# Reading a binding site: nanobody substitutions against a tick chitin-binding domain protein

Target, MLLYATLIFVGLLGLEPAQGVGNCPRRWGMYADEANCGKFYNCVDGKSFPFDCPEGLAYNERRGVCDWPDLVERCDAEAYLGFQCPEPTAYELQDFVNPPYAHPRDCAKHFVCVSTYYGKRLPRLLSCDEGTVFNPSTRTCDEPVNVPGCENYYGAQENPFNKGQTLRRQGR

Starting binder, a nanobody: QVQLVETGGGLVQPGGSLRLSCTASGFISNINYGTWYRQAPGKQRELVAVILVRSGLSNYTDSVRGRFTISRDNTKNMVYLQMNSLKPEDTAVYYCNVDTNDSWGQGTQVTVSS

Co-folded model of the target and the binder:
């Protein structure tokens, strides 16, 4: 029993990576990260260079681009984006075929829900154009003055050194 | 086959800056990424930086992160390396390359010395 248990422990130690996550499966190529849909690696002569997709996008290894998470095999779009698409109410469907939803933490961001072939709705993260924020009452991007709680999203005086270019006031 | 020509090397004092240029010619269609390497005397050639041509995303080895910036101009088939805050350990011959291409240019000498 002790000798068999010792062999099992040796085998388990041999399975742990000495080089860690992100090692190149081949010397050359572009590979998605197994744990984070938004990360990928460029392998150049066996050396791994990590990259991040733009916020809200995931690496599509088959297409070699950053893409919508719902189009990326093995990416759980709801878990990745931290948003689950609600069923639209009958009231919402009077005005919208596909109602957008406010981002809970960023005034300038919202979710659009897209239907899969099997009927589930999955989120995509979008940003309003610079200078605007999402208005949850109209479900459109609008001037900050029209959106309670977001009036100062762009407007508070930043450090005087960067006047006219907003430094991080809130997440982007 | 891709031909590579590196320029912009020179002698500079510690803390100084240089900008290297890499011109690619020949069969240059469908290039996916550009790279910079360097080789110091008595050492193996090492990767320094990579840039993804379509997206413009870049990454670096830790020894140069925050000091070097790789960039590209797709209309001219050029890759650049802006080197700031140069140190004596950055002294090397610098080479560029693309994708899996195994042909090398002559490189450009960078010497950081007071």
């Amino acid at each position: 029993m002790l000798l068999y248990a010792t062999l099992i422990f040796v085998g388990l130690l041999g399975l742990e990576p000495a080089q860690g996550v992100g090692n190149c499966p081949r010397r050359w190529g572009m590979y998605a990260d197994e744990a984070n849909c938004g990360k990928f690696y460029n392998c150049v002569d066996g050396k791994s260079f990590p990259f991040d997709c733009p916020e809200g996008l995931a690496y599509n290894e088959r297409r070699g681009v950053c893409d919508w998470p719902d189009l990326v095999e093995r990416c759980d779009a709801e878990a990745y984006l931290g948003f689950q698409c609600p069923e639209p109410t009958a009231y919402e469907l009077q005005d919208f075929v596909n109602p957008p939803y406010a981002h809970p933490r960023d005034c300038a961001k919202h979710f659009v829900c897209v239907s899969t072939y099997y009927g589930k709705r999955l989120p995509r993260l979008l940003s309003c154009d610079e200078g605007t924020v999402f208005n949850p009452s109209t479900r459109t991007c609008d001037e900050p003055v029209n959106v309670p709680g977001c009036e100062n999203y762009y407007g508070a005086q930043e450090n005087p050194f960067n006047k006219g270019q907003t430094l991080r006031r809130q997440g982007r | 086959q891709v031909q590579l020509v590196e320029t912009g090397g020179g002698l500079v004092q510690p803390g100084g800056s240089l900008r290297l240029s890499c011109t690619a010619s020949g069969f240059i269609s469908n290039i996916n990424y550009g790279t910079w390497y360097r080789q110091a005397p008595g050492k193996q050639r090492e990767l320094v930086a990579v840039i993804l041509v379509r997206s413009g995303l870049s990454n670096y080895t830790d020894s140069v992160r925050g000091r070097f910036t790789i960039s590209r101009d797709n209309t001219k088939n050029m890759v650049y390396l802006q080197m700031n805050s140069l140190k004596p350990e950055d002294t090397a011959v610098y080479y560029c390359n693309v994708d899996t291409n195994d042909s090398w240019g002559q490189g450009t000498q960078v010497t950081v010395s007071s």

The target is a chitin-binding type-2 domain-containing protein from hard ticks (Ixodidae). Every structure and every change in binding described here is a computer model's prediction, not a laboratory observation.

Residues are counted sequentially along each chain. The starting binder is modelled against a mostly greasy, stranded face of the target: Trp28, Met30, Phe40, Val44, Phe49 and Phe51, with polar Asn42 and Lys47 among them. From the binder, Tyr33 in the first binding loop (CDR1) lies on Asn42 and Val44. In the second loop (CDR2), Val50, Leu52, Leu57 and Asn59 cover the phenylalanines, and Arg54 hydrogen-bonds to the backbone of Gly64. In the third (CDR3), Thr100 rests on Trp28. Each round below modifies the running best, the strongest predicted design so far.

## Round 1: p.Val50Ile, p.Ser58Thr, p.Asn59Asp

Q: If the running best acquires p.Val50Ile, p.Ser58Thr and p.Asn59Asp, which direction would binding move?

A: Downward, most likely; the prediction is plainly worse, and the starting binder stays the running best. All three sit in CDR2. Val50 packs against Phe49 and Phe51, Ser58 only grazes Phe51, and Asn59 touches both phenylalanines while its side chain hydrogen-bonds to the backbone of Pro50. With the trio in place, the model finds no placement it trusts. The negative charge of Asp59 may suit this greasy patch poorly, but the round cannot separate the three.

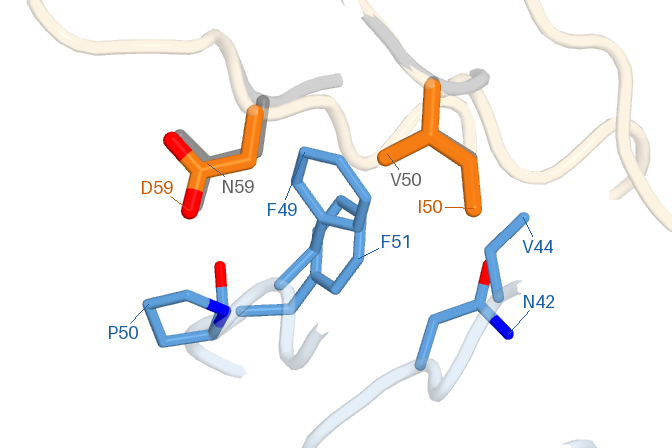
Binder substitutions p.Val50Ile and p.Asn59Asp, old side chains gray and new ones orange, with the target's Asn42, Val44, Phe49, Pro50 and Phe51 in blue. Throughout, dashed lines are the polar contacts of just the one model drawn; some don't hold up in repeat predictions, and the text doesn't count them.

## Round 2: p.Tyr33Asn

Q: Predict the direction in which p.Tyr33Asn shifts affinity for the target.

A: Upward; affinity likely rises, and by a large predicted margin, so Asn33 is carried forward. Tyr33 lies on the target's Asn42 and Val44. Asn33 instead hydrogen-bonds to Asn42 and packs on Trp28. Around it, the binder's Tyr37 gains a hydrogen bond to Asp45, and Val50 now reaches Val44 but gives up Phe51; Leu52 lets go of Asn42. A likely reason is that a compact, polar side chain pairs better with polar Asn42 than a bulky aromatic ring does.

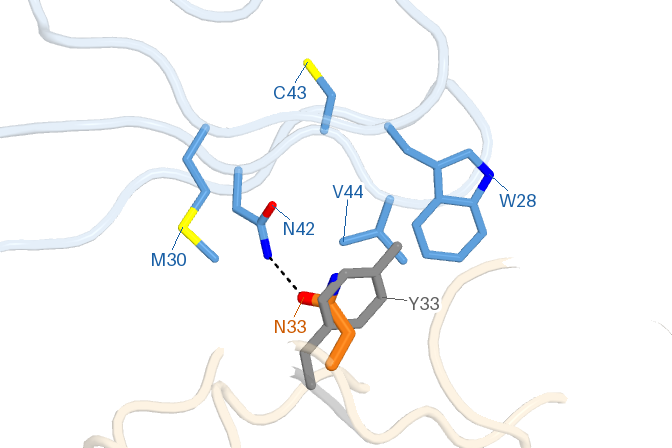
Binder substitution p.Tyr33Asn near the target's Trp28, Met30, Asn42, Cys43 and Val44.

## Round 3: p.Asn32Lys

Q: What's p.Asn32Lys likely to do to binding?

A: Likely nothing; predicted binding is about level, and the running best keeps Asn32. This CDR1 residue only brushes the target's Met30, and Lys32 makes no lasting contact at all. A position with so little to lose can probably accept a change of charge.

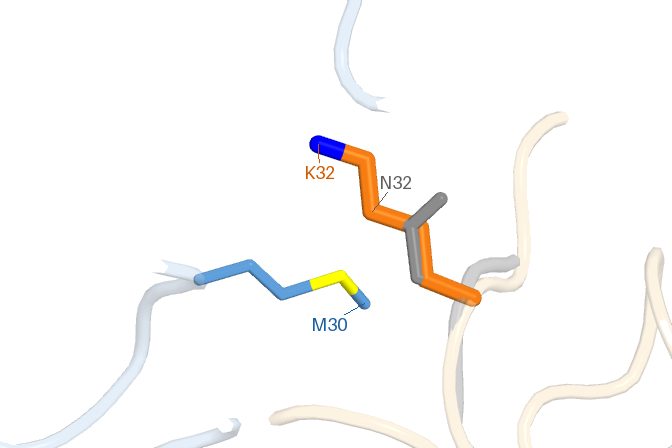
Binder substitution p.Asn32Lys near the target's Met30.

## Round 4: p.Asn33Ala, p.Asn59His

Q: Is the pair p.Asn33Ala and p.Asn59His an upgrade?

A: No, a downgrade, and a large one by prediction; neither is kept. Before the change, Asn33 hydrogen-bonds to the target's Asn42 and packs on Trp28, while Asn59 covers Phe49 and Phe51 and bonds to the backbone of Pro50. Afterward the model offers no dependable pose. Alanine cannot make the side-chain hydrogen bond that Asn33 made, which may contribute, but the share owed to His59 is unknown.

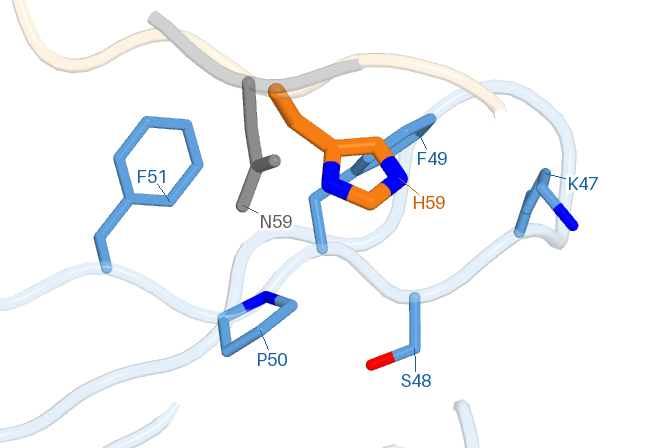
Binder substitution p.Asn59His, laid onto the earlier pose, near the target's Lys47, Ser48, Phe49, Pro50 and Phe51.

## Round 5: p.Val50Tyr

Q: Is it true, as my colleague thinks, that the p.Val50Tyr variant of the binder binds the target more poorly than the running best? I would value your opinion.

A: Yes, your colleague is right, as far as the model can tell: the predicted loss is large, and Val50 stays. Val50 is a small greasy contact for the target's Val44 and Phe49. With tyrosine there, the binder's placement becomes unreliable. The ring is probably too big for the room available.

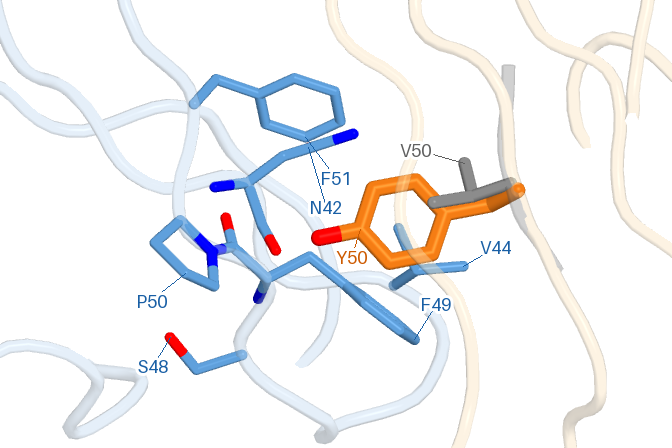
Binder substitution p.Val50Tyr, laid onto the earlier pose, near the target's Asn42, Val44, Ser48, Phe49, Pro50 and Phe51.

## Round 6: p.Thr100Ser

Q: How would binding to the target shift if the binder took on p.Thr100Ser?

A: It would probably not shift; the two designs are predicted to be about equal, and Thr100 remains. In CDR3, threonine rests against the target's Trp28, and serine does the same. The two are both small and differ by one methyl group, which seems to matter little here.

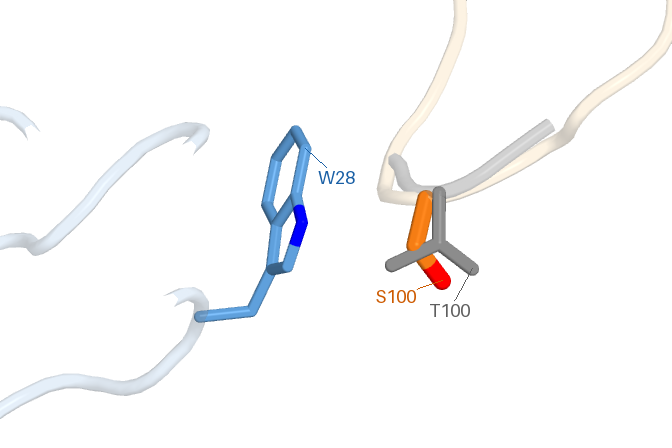
Binder substitution p.Thr100Ser near the target's Trp28.

## Round 7: p.Ser58Arg, p.Thr100Val

Q: Suppose the running best acquires p.Ser58Arg and p.Thr100Val. Which direction would binding move?

A: Downward, most likely, with a large predicted loss; both are dropped. Ser58 sits at the edge of the target's Phe51, and Thr100 packs on Trp28. The new pair leaves the model without a pose to rely on. Arg58 brings both bulk and charge to a greasy edge, a plausible cause, though Val100 is not cleared.

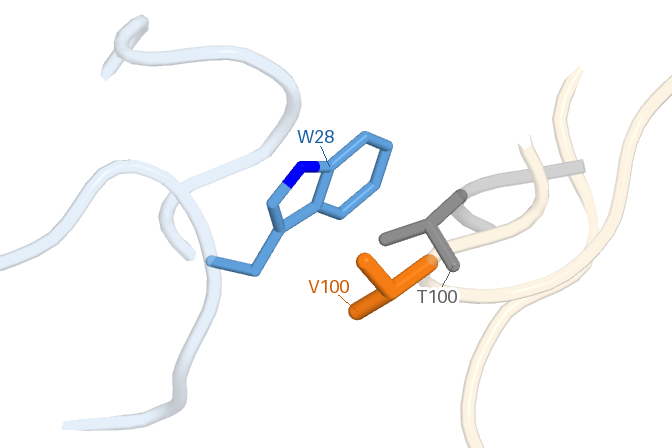
Binder substitution p.Thr100Val near the target's Trp28.

## Round 8: p.Leu57Met, p.Thr100Ala

Q: Predict the direction in which p.Leu57Met together with p.Thr100Ala shifts affinity for the target.

A: Upward; affinity likely rises by a clear predicted step, and both join the running best. Met57, in CDR2, covers the target's Phe40 and Phe51 just as Leu57 did, and Ala100 still packs on Trp28. Since the listed partners are the same before and after, the contacts do not explain the gain, nor show which substitution supplies it.

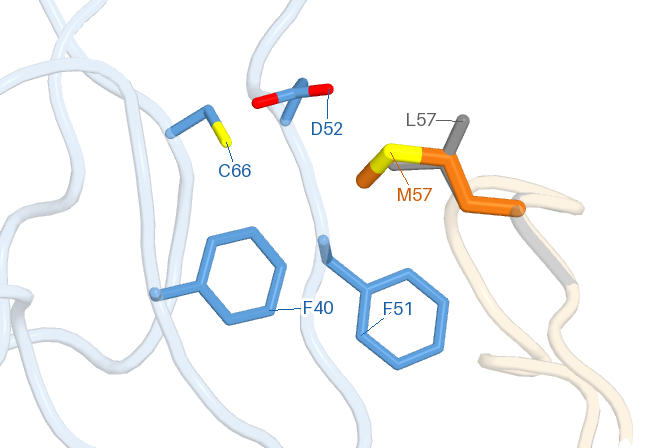
Binder substitution p.Leu57Met, with the old binder laid onto the new pose, near the target's Phe40, Phe51, Asp52 and Cys66.

## Round 9: p.Leu52Lys

Q: What's p.Leu52Lys likely to do to binding?

A: Likely diminish it, and severely by prediction; Leu52 is retained. This CDR2 side chain packs on three greasy target residues, Met30, Phe40 and Phe51. Once it is lysine, no trustworthy pose emerges. Placing a positive charge among greasy neighbors is probably costly.

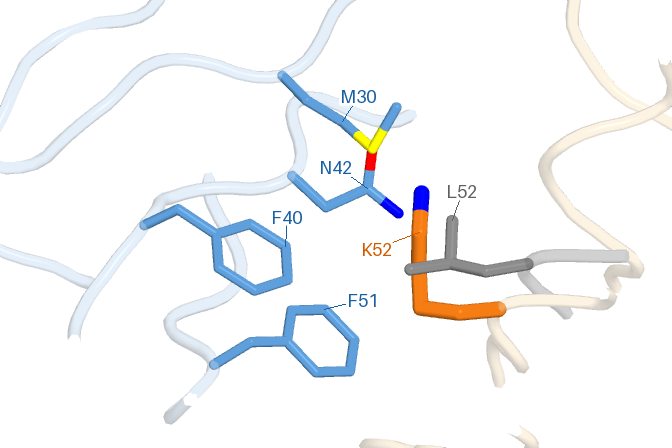
Binder substitution p.Leu52Lys near the target's Met30, Phe40, Asn42 and Phe51.

## Round 10: p.Val50Trp, p.Asp99Glu, p.Ala100Pro

Q: Is the combination of p.Val50Trp, p.Asp99Glu and p.Ala100Pro an upgrade?

A: No, a downgrade, predicted to be large; the running best is unchanged. Val50 contacts the target's Val44 and Phe49, Ala100 packs on Trp28, and Asp99, next door in CDR3, only skims Trp28. The triple variant has no well-defined placement. Trp50 is a natural suspect because of its size, but this round alone cannot assign blame.

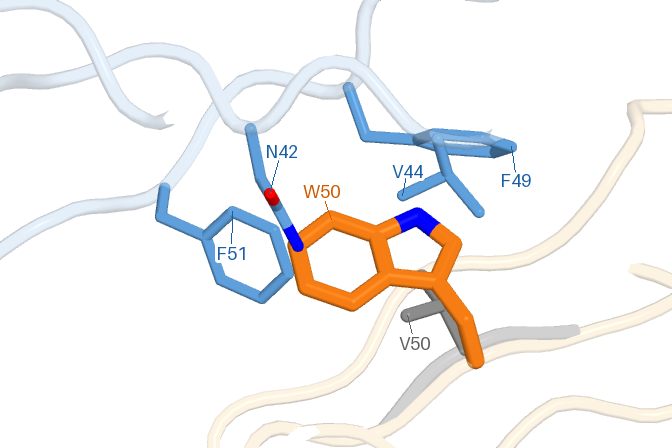
Binder substitution p.Val50Trp, laid onto the earlier pose, near the target's Asn42, Val44, Phe49 and Phe51.

## Round 11: p.Asn32Lys, p.Leu52Ile, p.Val53Ile

Q: Is it true, as my colleague thinks, that the variant with p.Asn32Lys, p.Leu52Ile and p.Val53Ile binds the target more poorly than the running best? I would value your opinion.

A: No, it is predicted to bind more strongly, by a clear margin, and all three are carried forward. Ile52 keeps Leu52's contacts with the target's Met30, Phe40 and Phe51. Lys32 still only grazes Met30, and residue 53 has no lasting contact before or after. The binder's Arg54 newly packs on Val65. Nothing here isolates the source of the gain, although p.Asn32Lys was neutral alone in an earlier background.

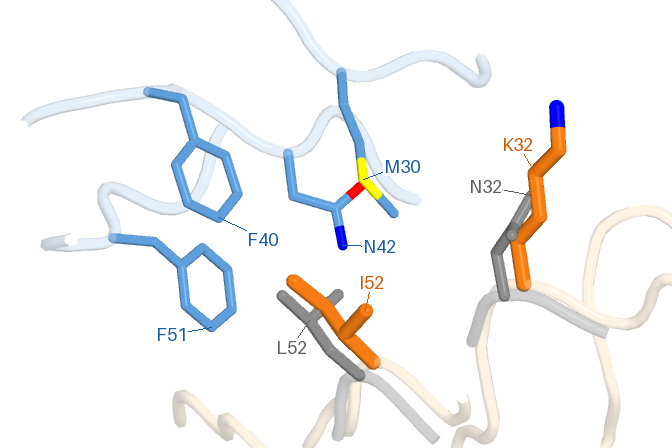
Binder substitutions p.Leu52Ile and p.Asn32Lys near the target's Met30, Phe40, Asn42 and Phe51.

## Round 12: p.Asn59Trp

Q: How would binding to the target shift if the binder took on p.Asn59Trp?

A: It would likely weaken, with a large predicted drop, so Asn59 stays. Trp59 still packs on the target's Phe49 and Phe51 but loses the hydrogen bond to the backbone of Pro50. Other binder contacts go too: Tyr37 with Asp45, Val50 with Phe49, and Thr61 with Lys47. Arg54 gains a hydrogen bond to the backbone of Arg63, evidently not enough to compensate. Greasy contact alone seems insufficient here; the polar bond probably matters as well.

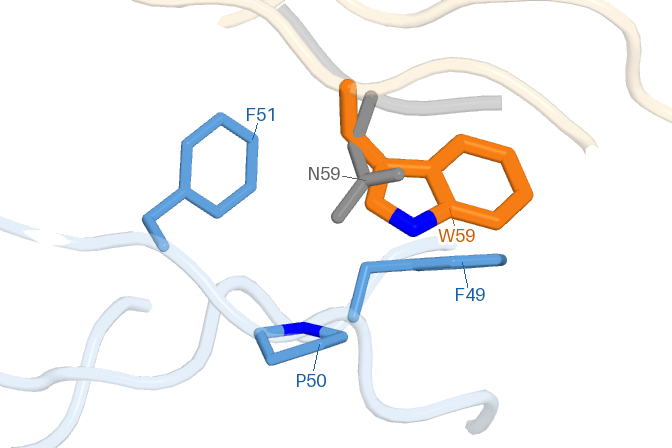
Binder substitution p.Asn59Trp near the target's Phe49, Pro50 and Phe51.

## Round 13: p.Val50Trp

Q: In a hypothetical where the running best acquires p.Val50Trp, now by itself, which direction would binding move?

A: Downward, most likely, and far; Val50 is kept. The valine's contacts with the target's Val44 and Phe49 give way to a pose the model cannot settle. With no companion substitution to blame, tryptophan is predicted to be harmful in its own right, probably because it is too large, as tyrosine seemed to be.

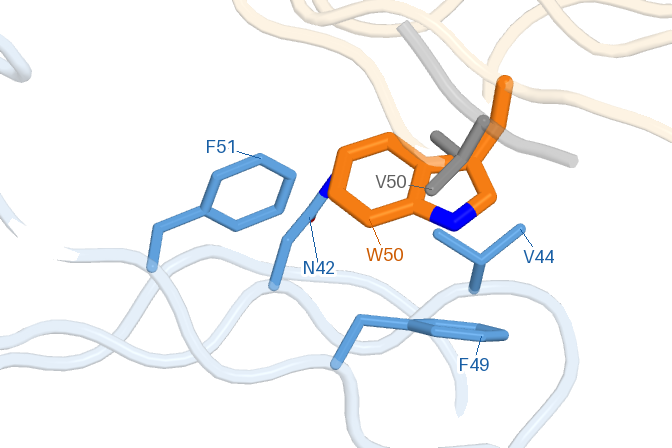
Binder substitution p.Val50Trp near the target's Asn42, Val44, Phe49 and Phe51.

## Round 14: p.Arg54Pro

Q: Predict the direction in which p.Arg54Pro shifts affinity for the target.

A: Neither direction; affinity is likely unchanged, and the running best keeps Arg54. The arginine, in CDR2, packs on the target's Val65, while Pro54 makes no lasting contact. Losing that touch at no predicted cost suggests that it contributes little.

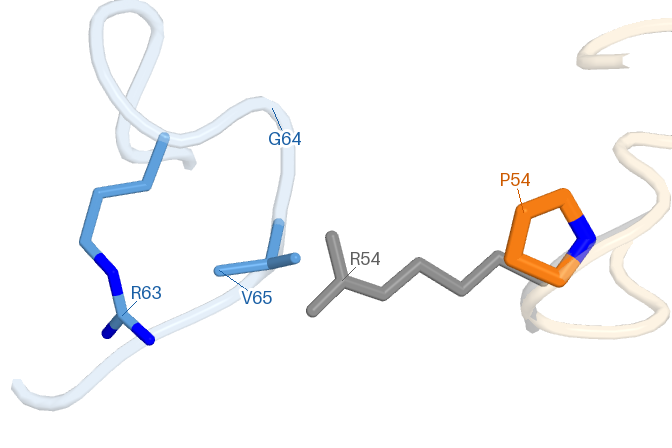
Binder substitution p.Arg54Pro near the target's Arg63, Gly64 and Val65.

## Round 15: p.Val50Leu

Q: What's p.Val50Leu likely to do to binding?

A: Likely nothing; the variant is predicted to be about equal, and Val50 remains. Leu50 touches more of the target, adding Asn42 and Phe51 to Val44 and Phe49. Meanwhile the binder's Thr61, in the framework, loses Lys47 and Phe49. The gains and losses may cancel. Leucine is greasy and only slightly larger than valine, which fits its being tolerated where the big rings were not.

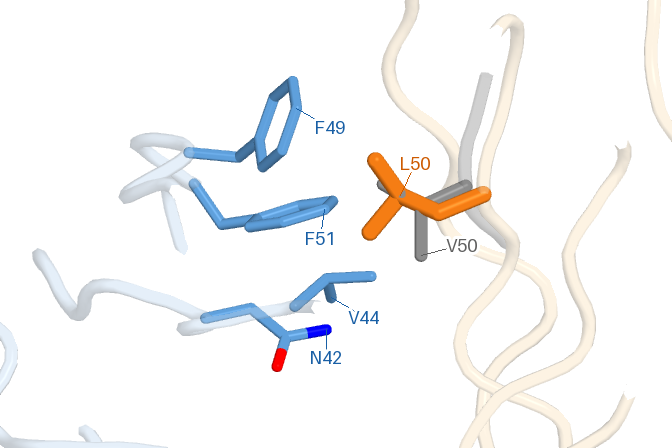
Binder substitution p.Val50Leu near the target's Asn42, Val44, Phe49 and Phe51.

## Round 16: p.Asn33Arg, p.Met57Gln, p.Asn59Gly

Q: Is the set p.Asn33Arg, p.Met57Gln and p.Asn59Gly an upgrade?

A: No, a downgrade, and a large one by prediction; the running best stands. The modelled binder moves to another part of the target. Arg33 hydrogen-bonds to the backbone of Leu93 and Gln94, Gln57 bonds to Glu87 and packs on Pro88 and Leu93, and Gly59 merely skims that region. Gone are Asn33's contacts with Trp28 and Asn42, Met57's with Phe40 and Phe51, and Asn59's with Phe49, Phe51 and Pro50. Removing three anchors together probably frees the binder to drift, but their shares are unresolved.

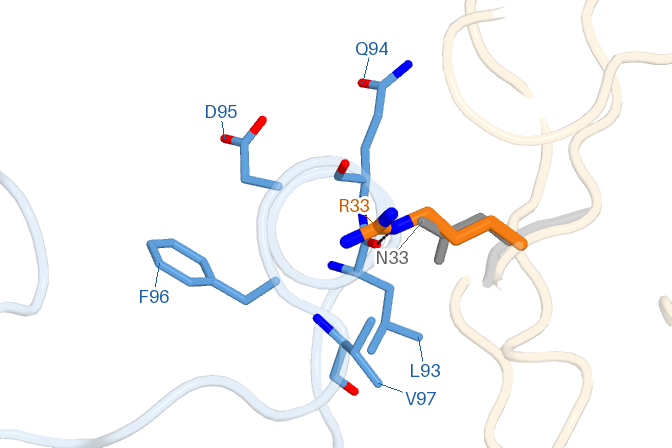
Binder substitution p.Asn33Arg, with the old binder laid onto the new pose, near the target's Leu93, Gln94, Asp95, Phe96 and Val97.

## The overall best

The best design is the one from round 11, predicted to bind far better than the start. It carries p.Asn32Lys, p.Tyr33Asn, p.Leu52Ile, p.Val53Ile, p.Leu57Met and p.Thr100Ala.

Final binder: QVQLVETGGGLVQPGGSLRLSCTASGFISNIKNGTWYRQAPGKQRELVAVIIIRSGMSNYTDSVRGRFTISRDNTKNMVYLQMNSLKPEDTAVYYCNVDANDSWGQGTQVTVSS

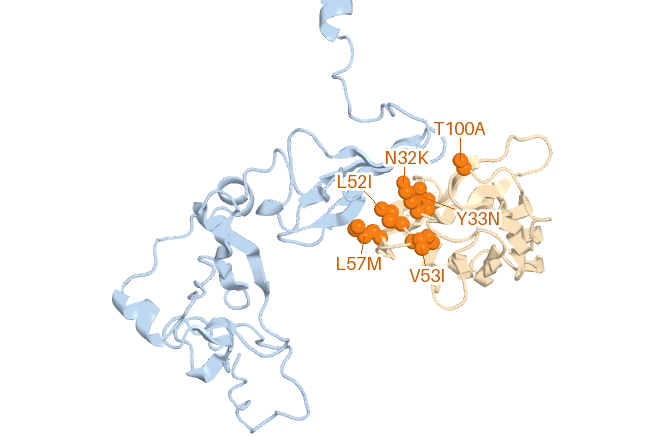
The whole modelled complex, target pale blue and binder pale orange, with side chains that differ from the start shown as orange spheres.

## What this target wants from a binder

The predictions favor a greasy CDR2 surface with polar contacts at chosen points. Position 52 wants a greasy, uncharged side chain against Met30, Phe40 and Phe51: leucine and isoleucine both keep those contacts, while lysine is predicted to fail. Position 57 suits leucine or methionine over Phe40 and Phe51. Position 50 favors modest greasy bulk, valine or leucine; tyrosine and tryptophan are best avoided, and isoleucine was never tested alone.

Asparagine is favored at 33, where it meets Asn42 and Trp28, and it clearly outperforms tyrosine in the model. Asparagine is also favored at 59, where it combines greasy contact with a hydrogen bond to the backbone of Pro50. Tryptophan is predicted to be poor there; the other replacements at 59, and alanine or arginine at 33, came only in mixed sets, so their individual effects remain open.

At position 100, small side chains suit Trp28: threonine and serine look equivalent, and alanine sits in the best design, though its own contribution is unproven. Valine and proline appeared only in losing combinations. Positions 32 and 54 look forgiving, since single substitutions there changed little, so they are weaker places to seek large gains.